# A nanobody on the helical face of a phage tail assembly chaperone

The surface covered by this nanobody is a largely helical patch on a phage tail assembly chaperone from *Fructilactobacillus*. Alanines and serines lie among larger hydrophobic side chains, offering nonpolar surface interspersed with hydrogen-bonding groups.

Target sequence: MATLKLNLQNIGLKNTISLKKTVENRKKFSKLALKMNDVQIESTQEQLKELDDDTDVKIAELREKLAKTDSLVESVKLKKEIKRMNLQRELNELEKTPEDAKKAESLIDEMNQGLIDALGLSDEQADEFNSYAPSTFEIAQAVSYINSRFAGMSDADFKTATKEQSGAPQDPKAS

Starting nanobody: QVQLQESGGGLVQPGGSLRLSCAASGTDIRLHVMGWYRQAPGKERELVASISLNNFTIYAESVEGRFTISRDNVKNTLYLQMNSLKPEDTAMYYCRDFNEDSWGQGTQVTVSS

Modelled complex:
Amino acid sequence: MATLKLNLQNIGLKNTISLKKTVENRKKFSKLALKMNDVQIESTQEQLKELDDDTDVKIAELREKLAKTDSLVESVKLKKEIKRMNLQRELNELEKTPEDAKKAESLIDEMNQGLIDALGLSDEQADEFNSYAPSTFEIAQAVSYINSRFAGMSDADFKTATKEQSGAPQDPKAS
Amino acid sequence: QVQLQESGGGLVQPGGSLRLSCAASGTDIRLHVMGWYRQAPGKERELVASISLNNFTIYAESVEGRFTISRDNVKNTLYLQMNSLKPEDTAMYYCRDFNEDSWGQGTQVTVSS
Repeated sequence: MATLKLNLQNIGLKNTISLKKTVENRKKFSKLALKMNDVQIESTQEQLKELDDDTDVKIAELREKLAKTDSLVESVKLKKEIKRMNLQRELNELEKTPEDAKKAESLIDEMNQGLIDALGLSDEQADEFNSYAPSTFEIAQAVSYINSRFAGMSDADFKTATKEQSGAPQDPKAS
Repeated sequence: QVQLQESGGGLVQPGGSLRLSCAASGTDIRLHVMGWYRQAPGKERELVASISLNNFTIYAESVEGRFTISRDNVKNTLYLQMNSLKPEDTAMYYCRDFNEDSWGQGTQVTVSS
């Protein structure tokens, strides 16, 4: 039965990992890639939601009105409205952060354990992995590499990815 | 069943640009490893670029910085943007779906003055 020898030093595994080239093993790593896509989808949807938020545009419009008015009463009214919009935006950010962090942590834990299980790591190898504490970006690279190797790419064909901006997943830690 | 149809090749002067397209049918490329290969006369087919499930890309050293692989999952189409073309880029270019072990028929790119 054919095997793949995988170099996973970028996630802290010092020795080559050997896996049988089976449909079952390929499916394990495809499922991990799907979980990573869920993380990327959620991050992208949040960025789109922030772009659809036109609070900054509305504040800019109010500041233009404020600059043009000679009325003291209107000036005070406009300043209060700008302050209200900024405070509401700040409150929204404070209310979202704990839930977003908790969801992200749970997804990361699932990916890490899923990768340990799919690679069939020994207790010693799992300790290496956990001590290295790979970032989500390093995990994404490893899952991409493994899937590419199961799909038929050789190590000679493979290089570290350098073009991440054209539709690439967003690294939660890098930006 | 699975069909990959390349287009966008042609004759171009050195320093020019071309954009290759690979329309896929009978398969969904969204979660596949996809790639572009090329074969020049008298040479072995070589990997030019690939893109993974997580949109991680790799490039052959000879094309890095000049070529960009991308895909449009809605149109189910893979692209290769080729800039700053050189005579040594002259080859037949093939689209590959690694997961289906499928190849297109190829599109010719010729770079000459």

Residues are numbered sequentially along each chain, not by an antibody convention. All structures and binding outcomes are computed predictions, not measurements. Each step mutates the reference, the best design so far, and is compared with it.

At the outset, the binder's CDR2 loop lies across the target from Ala33 to Ser144 and its neighbours. In CDR1, binder Leu31 meets target Leu34, and binder Val33 meets target Ser148 and Ala151.

## CDR2 and the adjoining methionine patch

The first step changes leucine 53 to tyrosine and phenylalanine 56 to leucine, and modelling suggests that the binder loses affinity. In the reference, binder Leu53 rests against target Ala33 and Asn147, while binder Phe56 covers target Phe137, Ala140, Gln141, Ser144 and Pro169. The variant has no reliable bound structure. Added bulk at 53 or the missing ring at 56 could be responsible, but their effects cannot be separated.

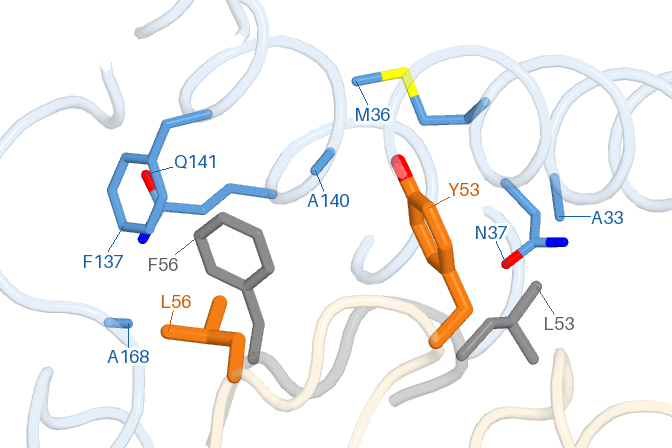
Leucine 53 to tyrosine and phenylalanine 56 to leucine, with old side chains gray, new ones orange, and target residues including Ala33 and Phe137 blue. Throughout, dashed lines are the polar contacts of just the one model drawn; only those that persist from model to model count as bonds in the text.

If serine 52 is mutated to glycine, the binder is predicted to bind less strongly. Binder Ser52 both touches target Ser144 and hydrogen-bonds to it, whereas the glycine variant cannot be placed with confidence. Removing the side chain probably sacrifices this close fit and may also loosen the loop.

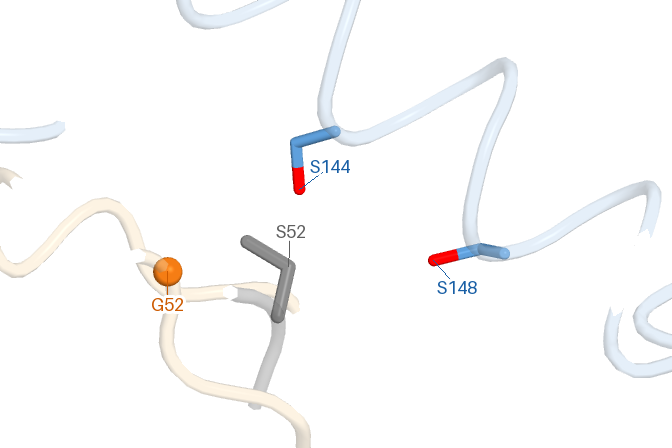
Serine 52 to glycine, with target Ser144 and Ser148.

Carrying phenylalanine 98 to aspartate, the binder is impaired in predicted binding relative to the reference. Phe98, in the binder's CDR3, lies against target Ala151 and Met153. The variant's contacts are uncertain, but a short, charged side chain seems a poor partner for these nonpolar groups, which cannot repay the cost of stripping away its water.

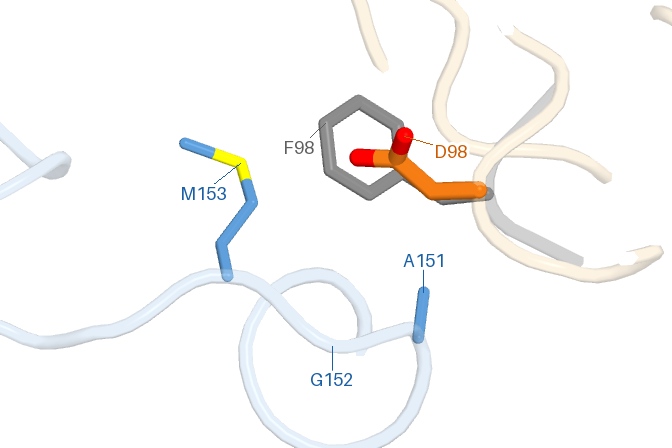
Phenylalanine 98 to aspartate, overlaid on the earlier design's pose, with target Ala151, Gly152 and Met153.

The serine 50 to leucine variant is dropped, as it is computed to bind worse. Binder Ser50, at the start of CDR2, contacts target Met153. Leucine is chemically compatible with methionine, yet no dependable binding geometry emerges, perhaps because the space is too small for it.

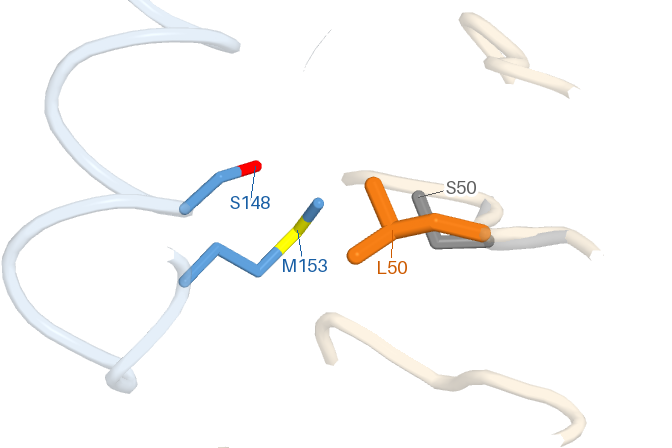
Serine 50 to leucine, overlaid on the earlier design's pose, with target Ser148 and Met153.

## CDR2 from its far end to its tip

For threonine 57 to proline, we expect binding to be far stronger than that of the reference, which is still the starting design. Binder Thr57 has no persistent target contact and Pro57 only grazes target Pro169, so direct contact explains little. Instead, the binder shifts on the target. Its framework residue Leu47 reaches target Met153 as its Ser50 largely withdraws. Binder Asn54 gains contact with target Ala33, and binder Phe56 gains a backbone hydrogen bond to target Ser144. Proline restricts backbone rotation and may hold CDR2 in a shape that suits this arrangement. Pro57 is carried forward in the new reference.

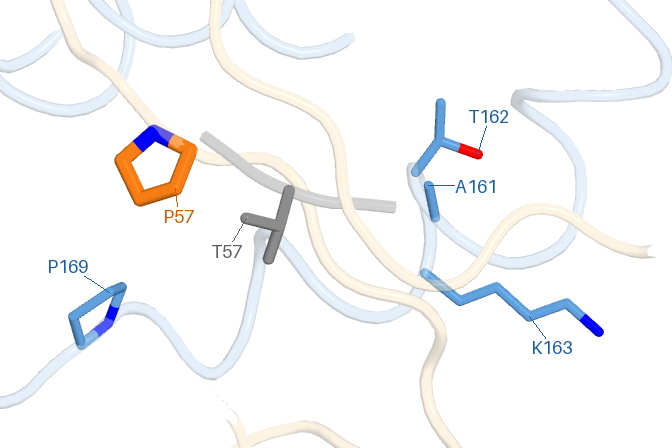
Threonine 57 to proline, with target Ala161, Thr162, Lys163 and Pro169.

When isoleucine 58 is changed to leucine, modelled binding persists essentially unchanged. Binder Ile58 touches target Phe158 and Ala161, while Leu58 keeps only Phe158. The site appears to tolerate a differently branched hydrocarbon of the same size. With nothing gained, the reference retains isoleucine.

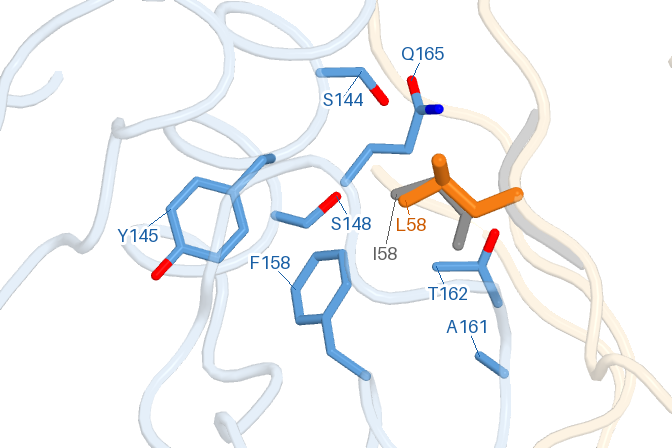
Isoleucine 58 to leucine, with target residues including Tyr145, Phe158 and Ala161.

Upon mutation of asparagine 55 to tyrosine and asparagine 99 to leucine, modelling suggests a large loss of affinity. Both asparagines make only glancing contact, binder Asn55 with target Asn37 and binder Asn99, in CDR3, with target Ala151. The variant finds no well-defined seat on the target. Such light contacts do not explain the loss, and neither mutation can be singled out.

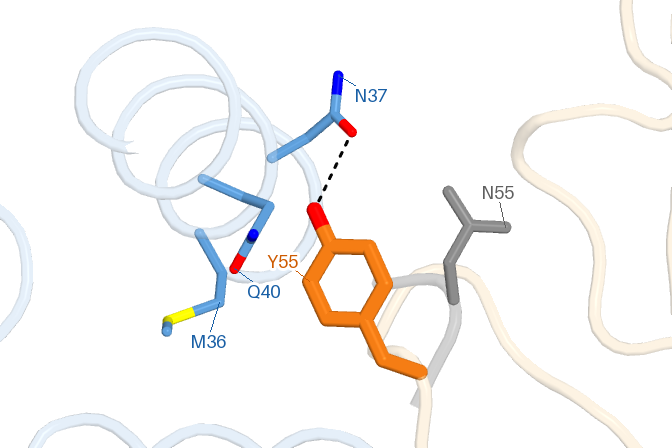
Asparagine 55 to tyrosine, with target Met36, Asn37 and Gln40.

If phenylalanine 56 is mutated to histidine, the binder is expected to bind less strongly. Binder His56 still meets target Phe137, Ala140, Gln141 and Ser144 and preserves the backbone hydrogen bond to Ser144. Elsewhere, binder Leu31 loses target Leu34. The smaller, more polar ring may cover the same patch less effectively, and the lost CDR1 contact may add to the cost.

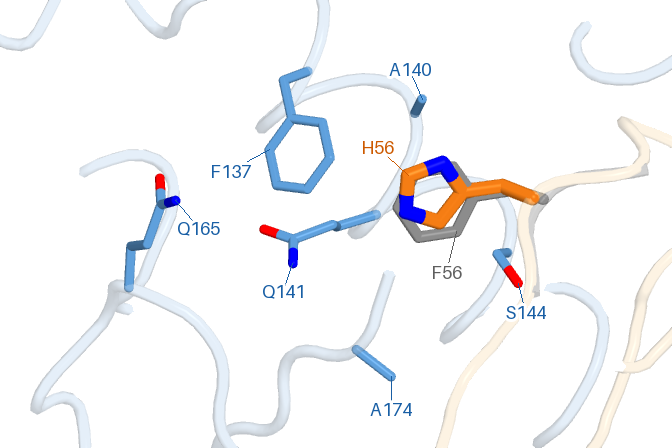
Phenylalanine 56 to histidine, with target residues including Phe137, Ala140, Gln141 and Ser144.

Carrying asparagine 54 to lysine and phenylalanine 56 to threonine, the binder is greatly impaired in predicted binding. In the reference, binder Asn54 sits against target Ala33 and Met36 and hydrogen-bonds to the backbone of target Ala140. A long, charged lysine is unlikely to reproduce that fit, and threonine offers much less surface than the ring at 56. Either could matter, and the variant's placement is too uncertain to show new contacts.

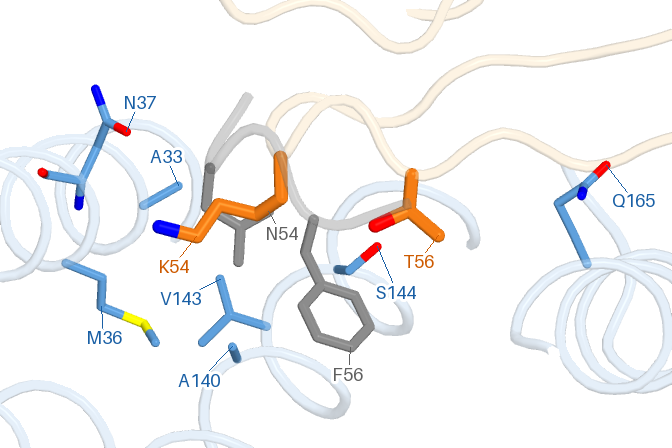
Asparagine 54 to lysine and phenylalanine 56 to threonine, with target residues including Ala33, Met36, Ala140 and Ser144.

## The base of CDR3 and the polar residues of CDR2

The arginine 96 to phenylalanine variant is set aside, with worse predicted binding. At this position in the binder's CDR3, neither side chain keeps a steady hold on the target, so the contacts leave the result unexplained. An indirect effect on loop shape or charge is possible.

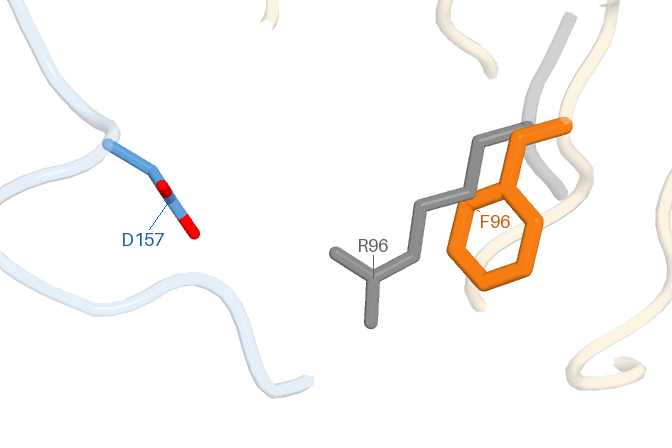
Arginine 96 to phenylalanine, with target Asp157.

For serine 50 to aspartate together with arginine 96 to histidine, we expect binding far weaker than the reference's. Binder Ser50 now only brushes target Met153, and binder Arg96 has no lasting partner on the target. The variant gives no trustworthy bound geometry. Both mutations make the binder more negative, which might be unfavorable near target Met153 and Asp157, but their shares of the loss are unknown.

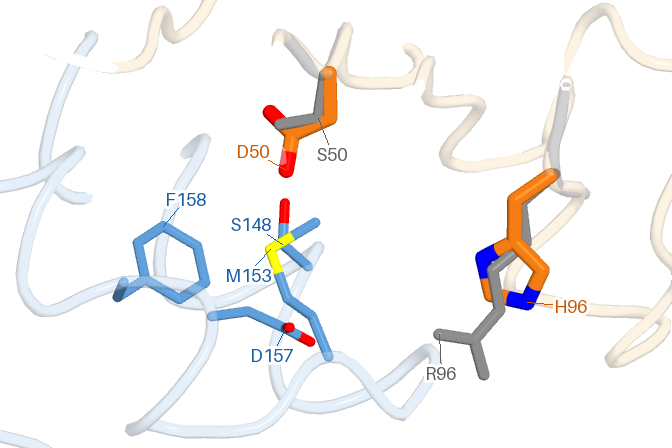
Serine 50 to aspartate and arginine 96 to histidine, overlaid on the earlier design's pose, with target Ser148, Met153, Asp157 and Phe158.

When asparagine 54 is changed to methionine, the hold on the target is predicted to weaken sharply. Binder Met54 touches target Ala33, Met36, Ala140 and Val143, but its side chain cannot donate the hydrogen bond to the Ala140 backbone. Binder Leu53 trades target Ser30 for Ala33 and loses its backbone hydrogen bond to target Asn37, while binder Phe56 loses its own to target Ser144. Broader nonpolar contact apparently fails to compensate for the lost hydrogen bonds.

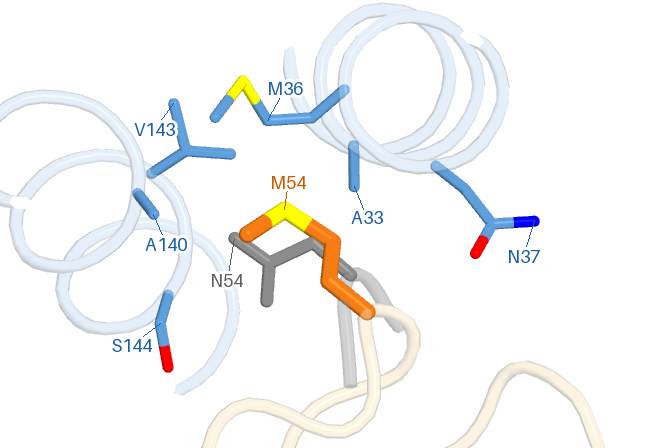
Asparagine 54 to methionine, with target residues including Ala33, Met36, Ala140 and Val143.

With serine 52 to glutamine and arginine 96 to histidine, modelling suggests that affinity falls steeply. Binder Ser52 fits against target Ser144, where the longer glutamine may be crowded, although the variant cannot be positioned reliably. The histidine mutation is never tried alone, so it may contribute even though binder Arg96 lacks a steady target contact.

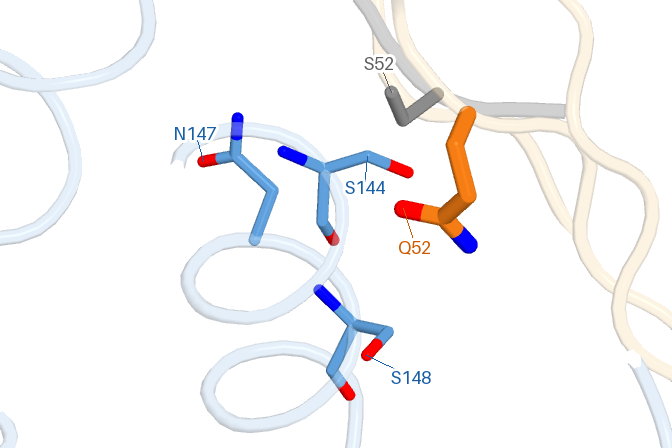
Serine 52 to glutamine, with target Ser144, Asn147 and Ser148.

## Across the interface from CDR3 to CDR2

If asparagine 99 is mutated to aspartate, the binder is predicted to bind more strongly. Where binder Asn99 merely skims target Ala151, Asp99 forms a salt bridge with target Arg26. The two side chains are nearly the same size, so the added charge is the likely source of the gain. Asp99 joins Pro57 in the reference.

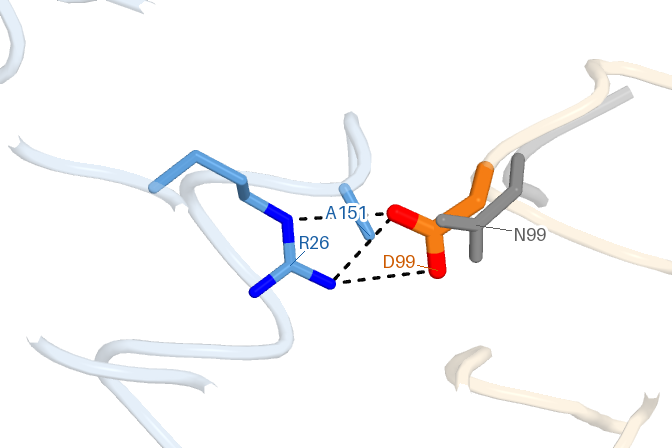
Asparagine 99 to aspartate, with target Arg26 and Ala151.

Carrying asparagine 54 to serine, the binder falls below this new reference in computed binding. Binder Ser54 keeps target Ala33 but loses Met36 and the hydrogen bond to the Ala140 backbone. Elsewhere, binder Tyr37 and Ser52 gain hydrogen bonds to target Asp157 and Ser144, respectively. Binder Leu53 picks up target Ala33, and binder Val33 loses target Asn147. Serine seems too short to take over asparagine's role. Since methionine forfeits the same bond to Ala140, both reach and hydrogen bonding probably matter here.

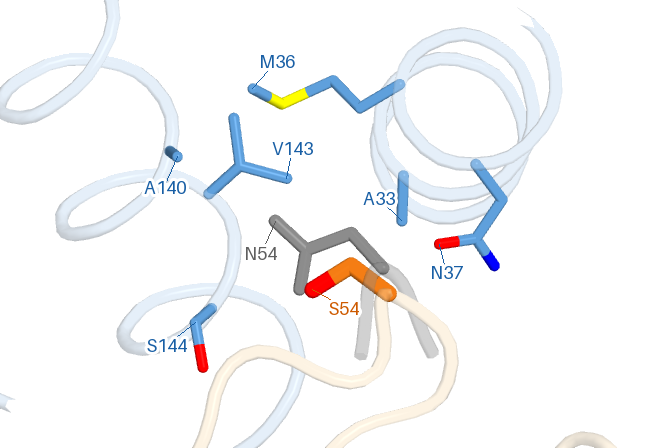
Asparagine 54 to serine, with target residues including Ala33, Met36 and Ala140.

The variant combining serine 50 to threonine with phenylalanine 98 to methionine is kept, as it is predicted to bind better. Binder Thr50 hydrogen-bonds to target Ser148, replacing serine's marginal contact with target Met153. Binder Met98 covers target Ala151 and Met153 as phenylalanine does, and binder Ile58 gains contact with target Tyr145. Threonine's methyl group may orient its hydroxyl, while flexible methionine may adapt well to the nonpolar patch. The gain can be credited only to the pair.

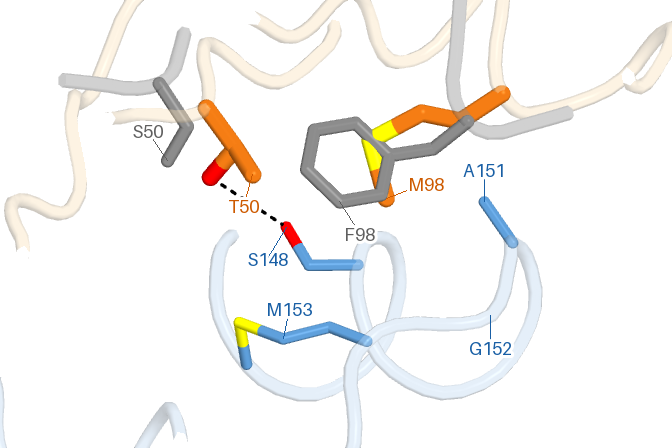
Serine 50 to threonine and phenylalanine 98 to methionine, with target Ser148, Ala151, Gly152 and Met153.

## The interface as a whole

The best design carries serine 50 to threonine, threonine 57 to proline, phenylalanine 98 to methionine and asparagine 99 to aspartate. Its predicted binding is far better than that of the starting nanobody, although confidence in the modelled interface is only moderate.

Final nanobody: QVQLQESGGGLVQPGGSLRLSCAASGTDIRLHVMGWYRQAPGKERELVATISLNNFPIYAESVEGRFTISRDNVKNTLYLQMNSLKPEDTAMYYCRDMDEDSWGQGTQVTVSS

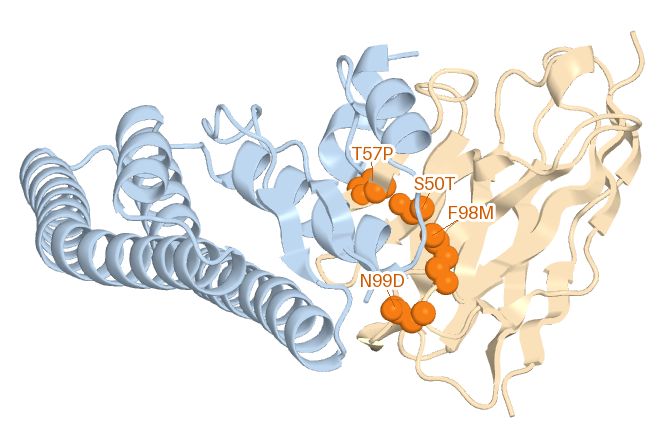
The whole final complex, with the target pale blue, the binder pale orange, and side chains that differ from the start as orange spheres.

The predictions favor an interface carried chiefly by the binder's CDR2. Asparagine at 54 reaches the backbone of target Ala140, phenylalanine at 56 covers the target helix from Phe137 to Ser144, and proline at 57 probably shapes the loop. Small hydroxyl-bearing residues suit binder positions 50 and 52, opposite target Ser148 and Ser144, while 58 accepts isoleucine or leucine. In CDR3, the predictions favor a hydrophobic side chain at 98 against target Ala151 and Met153, and a carboxylate at 99 facing target Arg26.

They argue against leucine at binder position 50, glycine at 52, histidine at 56 and aspartate at 98, and every variant that replaces binder Arg96 fares worse. They also argue against giving up the hydrogen bonds around binder Asn54 in exchange for more hydrophobic contact.